Scientist: The target is 6-carboxy-5,6,7,8-tetrahydropterin synthase from Lactobacillales.

Target sequence: MNLVGTYHLKYYIHASHAIRWENGEGDEHAHSWEIAVEFRSTNENMIVFDKIESSLDDLFKAYSGKFLNTVEPFTTIDPTLENITKFFFTLVEKQILPMHAQLNKIELGESPMRFYYVTRDDMSGE

Starting minibinder: MSEYDYLVLRVQDLIRRMRALGMHRLADATARWLRRVRKLYGSTDDPGARRDLIEQLAHLVADLEQEIAEERQYQAKFGHPHEQ

Computed backbone of the complex, before any changes:
Amino acid sequence: MNLVGTYHLKYYIHASHAIRWENGEGDEHAHSWEIAVEFRSTNENMIVFDKIESSLDDLFKAYSGKFLNTVEPFTTIDPTLENITKFFFTLVEKQILPMHAQLNKIELGESPMRFYYVTRDDMSGE
Amino acid sequence: MSEYDYLVLRVQDLIRRMRALGMHRLADATARWLRRVRKLYGSTDDPGARRDLIEQLAHLVADLEQEIAEERQYQAKFGHPHEQ
């Protein structure tokens, strides 16, 4: 049996969000979001780890300093911990697949007490 | 001493106490978070942003105190830490 390892990268962004209620938006709150990215190589001869790492840094920096409610898709989708995590999964997956990496998991932390993650299996189901 | 400085010291103490109880995952997550909060607090002059960070620190202190209390009760009852 050939064992295949998993790469684990961690990123941080500072961004704010306001949760929407049925009768309006709540107060804007900023968090230091912790983003954990796990992926595997689809081609060990072609993968260039440093390029993946810097590409993801640039990708996440686009959200740092933002009020997420004003950034697509959160202009219409509620920017909950769960929805941001799912969105980041789709965003990262698209970015790194051409770079010979298959995304396995995104975990997002809103605080040390509150983390949410999705895996490739979670995202490929219903 | 400022409210911010006081709360940072409180979180640092809670991290030490959590490590002493074997609560390593939460302690490490808290330490990473605190480093980011301190950088953010030092990088802004906006009083609203600073107030928001202070409120987050205060809420976390309360939550961590509760987690520590629950772990102490667990260890007193079962004689070993929770599994991480």
């Amino acid at each position: 049996m050939n064992l295949v390892g998993t790469y684990h990268l961690k990123y941080y962004i500072h961004a704010s969000h306001a949760i929407r209620w049925e009768n309006g938006e709540g107060d804007e709150h900023a968090h230091s979001w912790e983003i954990a990215v796990e992926f595997r190589s689809t081609n060990e001869n072609m993968i260039v780890f440093d390029k993946i790492e810097s590409s993801l840094d640039d990708l996440f920096k686009a959200y740092s300093g933002k009020f997420l409610n004003t950034v697509e898709p959160f202009t219409t989708i509620d920017p909950t911990l769960e929805n941001i995590t799912k969105f980041f999964f789709t965003l990262v997956e698209k970015q790194i697949l051409p770079m010979h990496a298959q995304l396995n998991k995104i975990e997002l932390g809103e605080s040390p007490m509150r983390f949410y993650y999705v895996t490739r299996d979670d995202m490929s189901g219903e | 001493m400022s409210e911010y400085d006081y709360l940072v010291l409180r979180v640092q103490d809670l991290i030490r106490r959590m490590r002493a109880l074997g609560m390593h995952r939460l302690a490490d997550a808290t330490a990473r978070w605190l480093r980011r909060v301190r950088k953010l607090y030092g990088s802004t002059d906006d009083p609203g942003a600073r107030r928001d960070l202070i409120e987050q620190l205060a809420h976390l202190v309360a939550d961590l105190e509760q987690e520590i209390a629950e772990e102490r009760q667990y260890q007193a009852k079962f004689g070993h830490p929770h599994e991480q």

Colleague: All the structures and outcomes here are computed, and none has been confirmed by experiment.

Scientist: The first candidate is R32H, in binder helix 2. What does the arginine touch, and how does histidine fare?

Colleague: R32 forms a salt bridge with target E34, close to the target's positive K10. Histidine ranks far worse and leaves the binder's placement uncertain. Shorter and mostly neutral, it probably cannot replace that bridge.

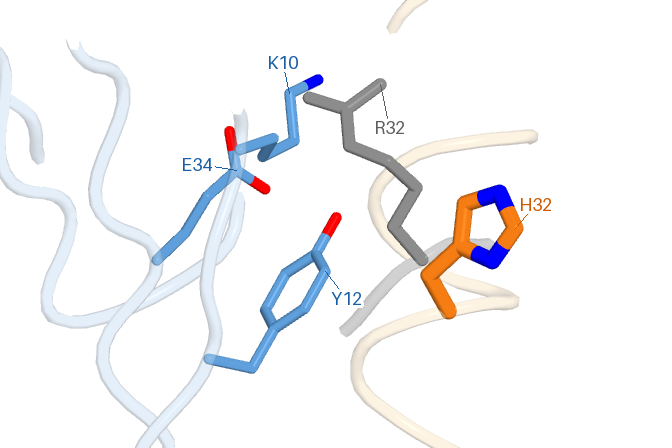
R32H near target K10, Y12 and E34, with the old side chain gray, the new one orange and target residues blue. In every panel, a dashed line is a polar contact in that particular model; the text goes by what most predictions agree on, which may be fewer bonds.

Scientist: What about L26F, on the same helix?

Colleague: L26 rests against target loop residues P112 and M113. Computed binding goes down sharply, and no reliable arrangement emerges. The rigid ring may fit this loop less well than leucine.

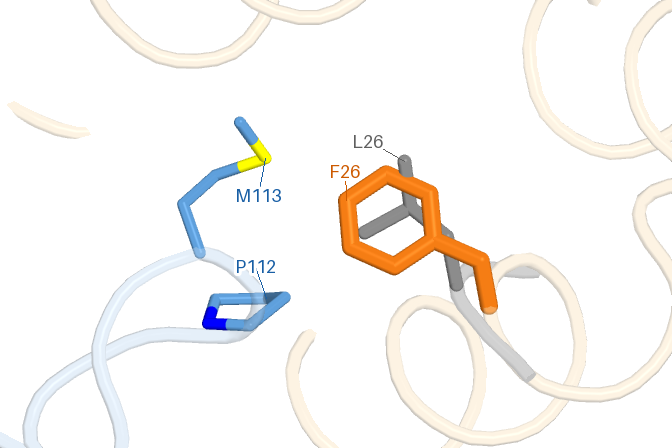
L26F, overlaid on the earlier design's pose, beside target P112 and M113.

Scientist: And Q56E, in helix 3?

Colleague: Q56 hydrogen-bonds to the backbone of target A30. This candidate ranks far better and becomes the running best. Glutamate hydrogen-bonds to target H14 and the S32 backbone while lying against A30 and H31. Binder L53 also gains contact with H14, though binder R36 loses its hydrogen bond to S32. A carboxylate, accepting hydrogen bonds through both oxygens, likely suits the donors here.

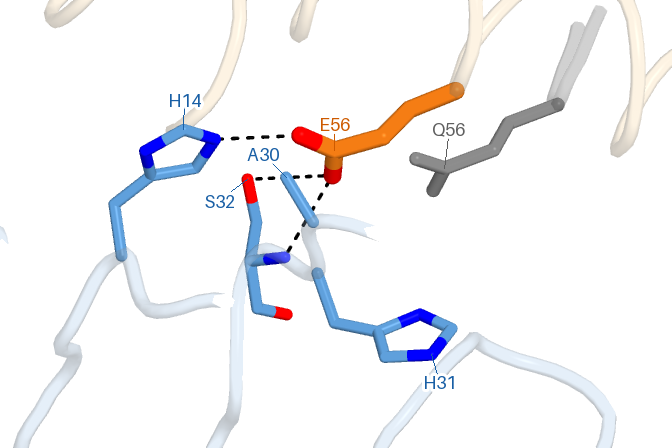
Q56E among target H14, A30, H31 and S32.

Scientist: How does T30I do in helix 2, where threonine meets target P112?

Colleague: It is predicted to be very damaging, and the complex becomes uncertain. Isoleucine adds bulk and removes a hydroxyl; either could be responsible.

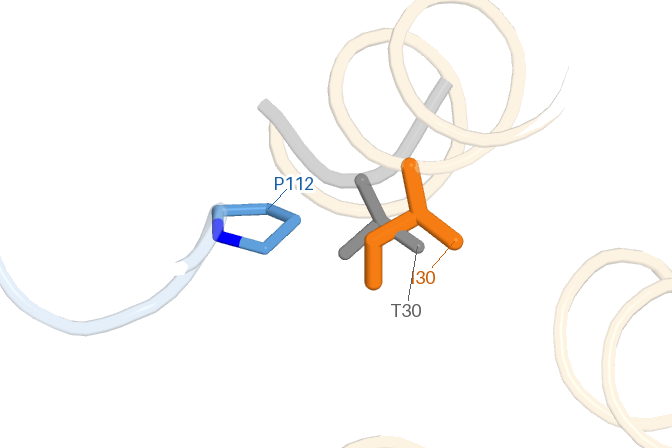
T30I next to target P112.

Scientist: E56T replaces the glutamate bonded to target H14 and the S32 backbone. What happens?

Colleague: The candidate is far inferior by the score, with no dependable binding position. Threonine is uncharged and probably too short to reach those partners.

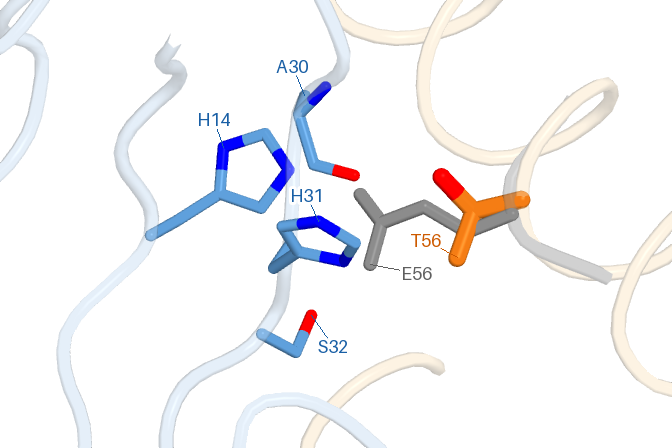
E56T, superimposed on the earlier design's pose, with target H14, A30, H31 and S32.

Scientist: What does L60N do in helix 3?

Colleague: L60 sits against target P112. The mutation is predicted to be advantageous and joins Q56E in the running best. Asparagine only grazes target S111, P112 and M113, so the contacts don't explain the gain. Perhaps a polar group of similar size suits the loop's edge.

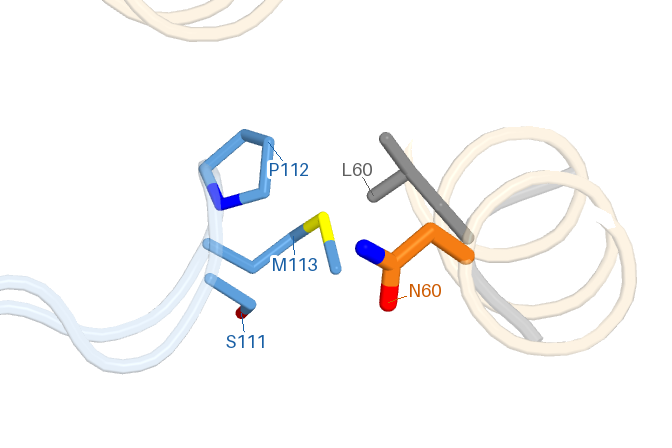
L60N alongside target S111, P112 and M113.

Scientist: And if N60S shortens that lightly touching side chain?

Colleague: Computed binding falls steeply. Serine has no lasting contact with the target, and binder D63 and L64 lose touch with target M113. The position seems to need more reach than serine offers.

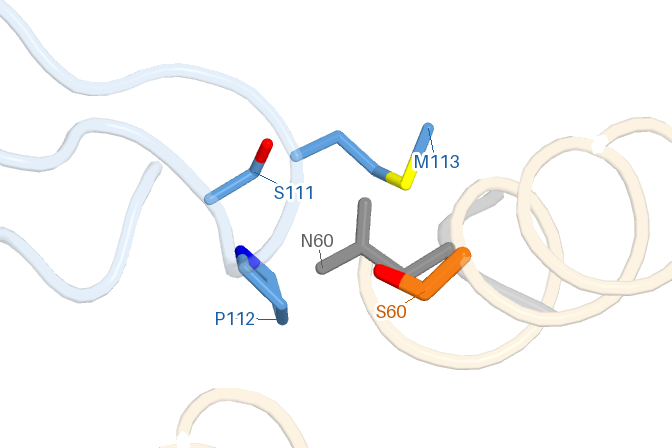
N60S with target S111, P112 and M113.

Scientist: L26W puts tryptophan where leucine touches target P112 and M113. How does it rank?

Colleague: Far worse. Tryptophan keeps only M113, and the binder shifts. Binder A29 leaves target F115, binder T30 leaves P112, and the salt bridge to target E34 passes from binder R32 to R36. As with phenylalanine, the ring is probably too bulky.

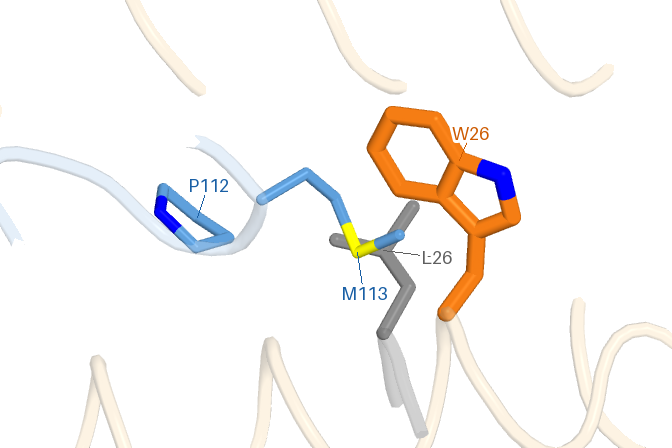
L26W beside target P112 and M113.

Scientist: What about L53F, at the helix 3 leucine against target H14?

Colleague: It is predicted to bind more weakly. Phenylalanine still touches H14, and binder D52 now lies against target A30, but binder E56 loses its hydrogen bond to H14. The larger ring may disturb that pairing.

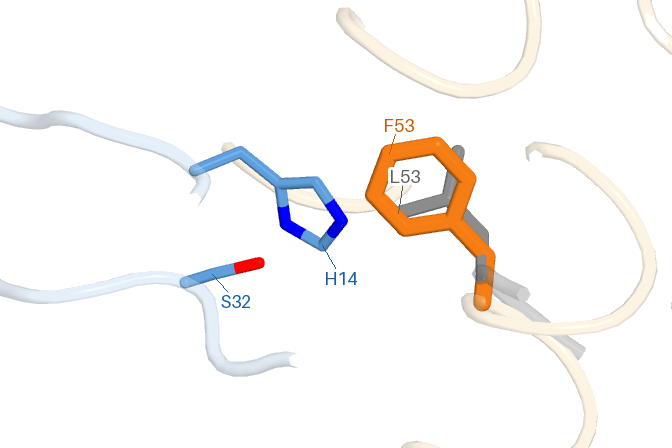
L53F near target H14 and S32.

Scientist: And A29E, in helix 2?

Colleague: Alanine nestles against target P112 and F115. Glutamate is much inferior by the score. It retains both contacts but brings negative charge near target E34, whose salt bridge switches from binder R32 to R36. Repulsion is a likely cause.

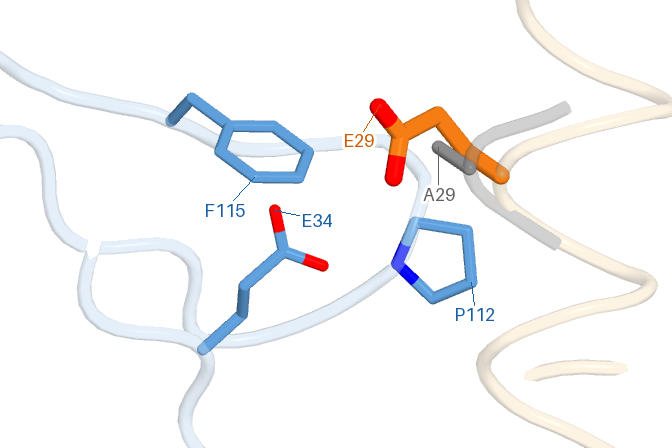
A29E among target E34, P112 and F115.

Scientist: E56D keeps the charge on a shorter side chain. How does it compare?

Colleague: In the running best, E56 hydrogen-bonds to target H14 and S32, including the serine's backbone, and touches H31. Aspartate is predicted to be severely damaging. It merely brushes target A30 and H31, while binder L53 loses H14. Charge apparently cannot substitute for length.

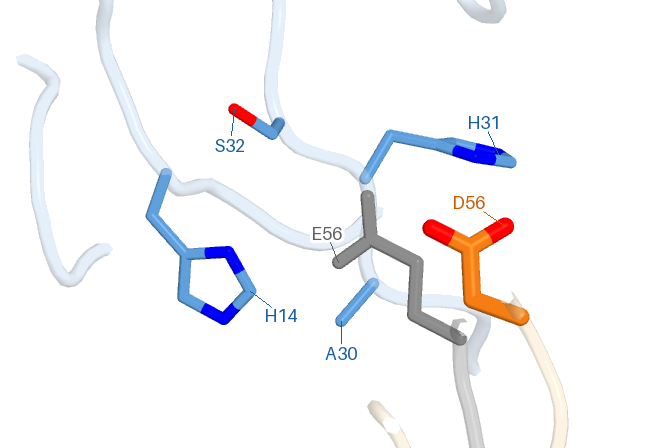
E56D with target H14, A30, H31 and S32.

Scientist: R36F changes a helix 2 arginine that leans on target Y12. What follows?

Colleague: The candidate is predicted to bind more tightly and becomes the running best. Phenylalanine keeps Y12 and adds target I13, H14 and S32. Its flat ring probably covers these strands more fully than the flexible arginine does.

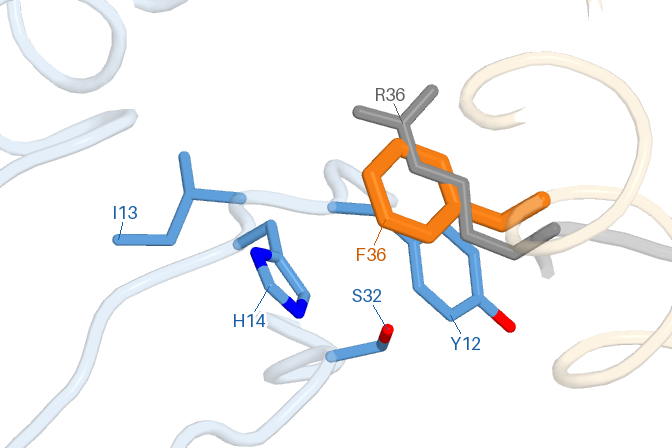
R36F facing target Y12, I13, H14 and S32.

Scientist: What of K39R, at a helix 2 lysine with no consistent target contact?

Colleague: It is predicted to be tolerated, ranking about level, and is not carried forward. Arginine finds no regular partner either, which likely explains the indifference.

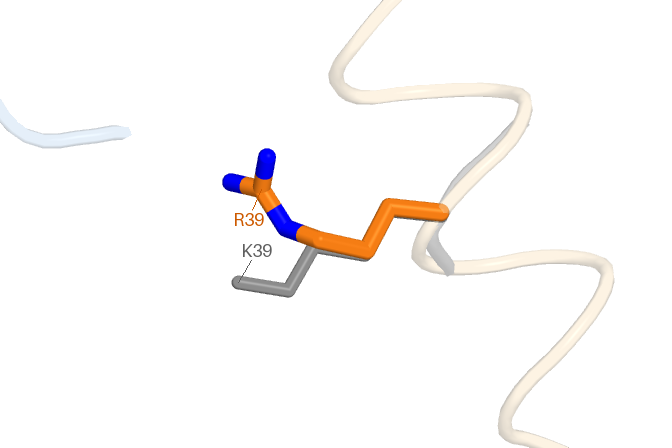
K39R, with no target residue close enough to draw.

Scientist: Does reversing a charge with E55R matter?

Colleague: E55, in helix 3, makes no persistent contact with the target. Computed binding is essentially unchanged, so glutamate stays. Arginine also remains unengaged, suggesting this position lies outside the interface.

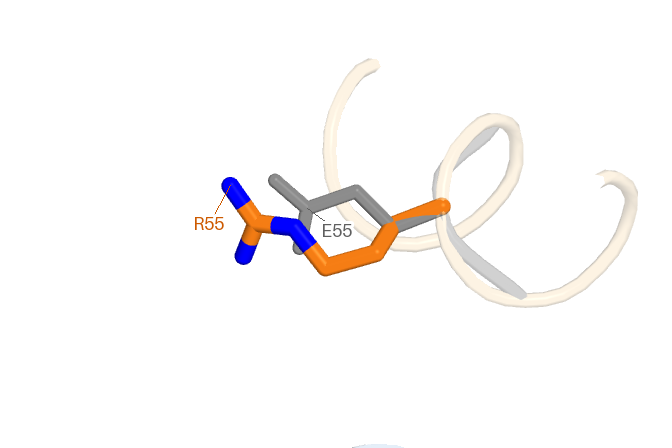
E55R, with no target residue near enough to show.

Scientist: And L26E, putting a charge where leucine meets target P112 and M113?

Colleague: That ranks worse. Glutamate retains only M113, and binder N60 and D63 lose their contact with that methionine. Taken with the aromatic variants, this suggests a preference for a medium-sized nonpolar side chain.

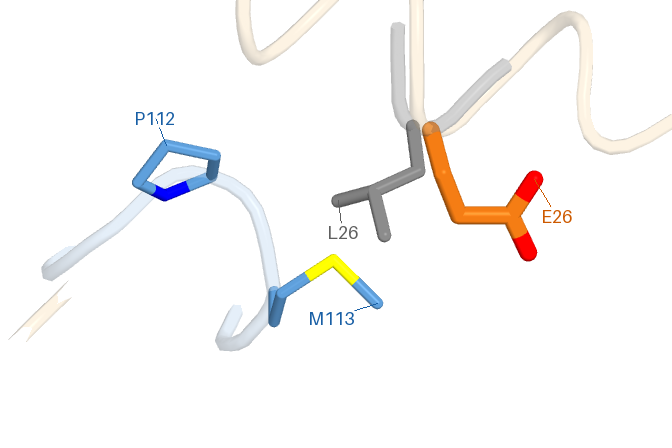
L26E next to target P112 and M113.

Scientist: How about E56S, where glutamate bonds to target H14 and S32 and rests on H31?

Colleague: Computed binding drops greatly. Serine holds no stable contact, and binder N60 loses target M113. Like threonine and aspartate, it probably cannot span the gap.

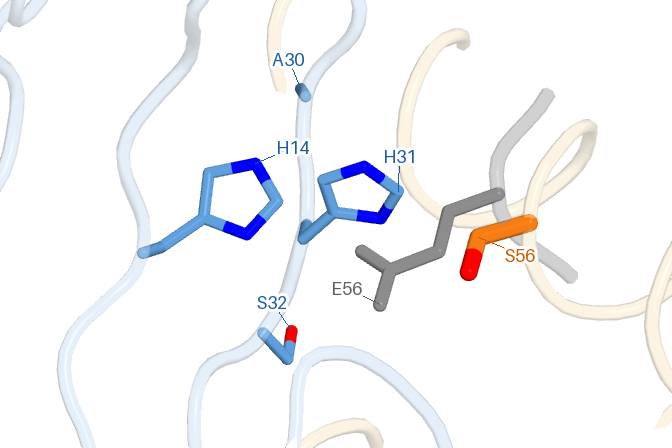
E56S near target H14, A30, H31 and S32.

Scientist: Which candidate is best overall?

Colleague: R36F/Q56E/L60N, which ranks far better than the start and has a confidently predicted interface.

Its sequence: MSEYDYLVLRVQDLIRRMRALGMHRLADATARWLRFVRKLYGSTDDPGARRDLIEELAHNVADLEQEIAEERQYQAKFGHPHEQ

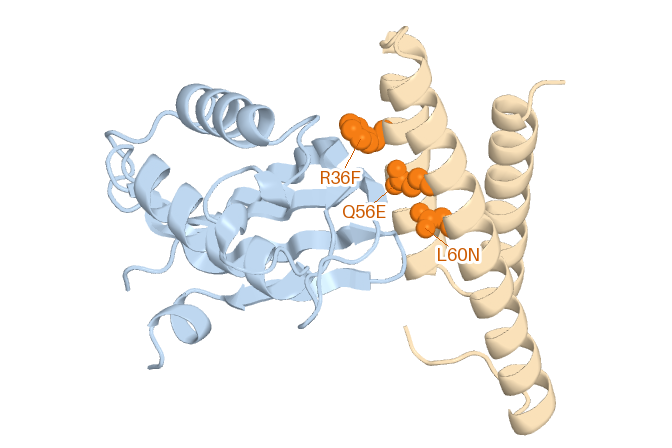
The whole complex, target pale blue and binder pale orange, with the R36F/Q56E/L60N side chains as orange spheres.

Scientist: So what does this target want from a binder?

Colleague: Along the target's strands, the predictions favor glutamate at binder position 56, long enough to hydrogen-bond to target H14 and S32. They also favor phenylalanine at 36 to cover target Y12 through H14, leucine at 53 beside H14, and arginine at 32 to pair with target E34.

Around the target's P112 and M113 loop, they prefer modest binder side chains: leucine at 26, alanine at 29, threonine at 30 and asparagine at 60. Binder W33, D63, L64 and E67 also touch this loop, and binder L40 touches target H14, but their preferences are untested.

The predictions argue against shortening binder positions 56 or 60, aromatic rings at 26 or 53, glutamate at 26 or 29, isoleucine at 30 and histidine at 32. Arginine at 39 or 55 makes little computed difference.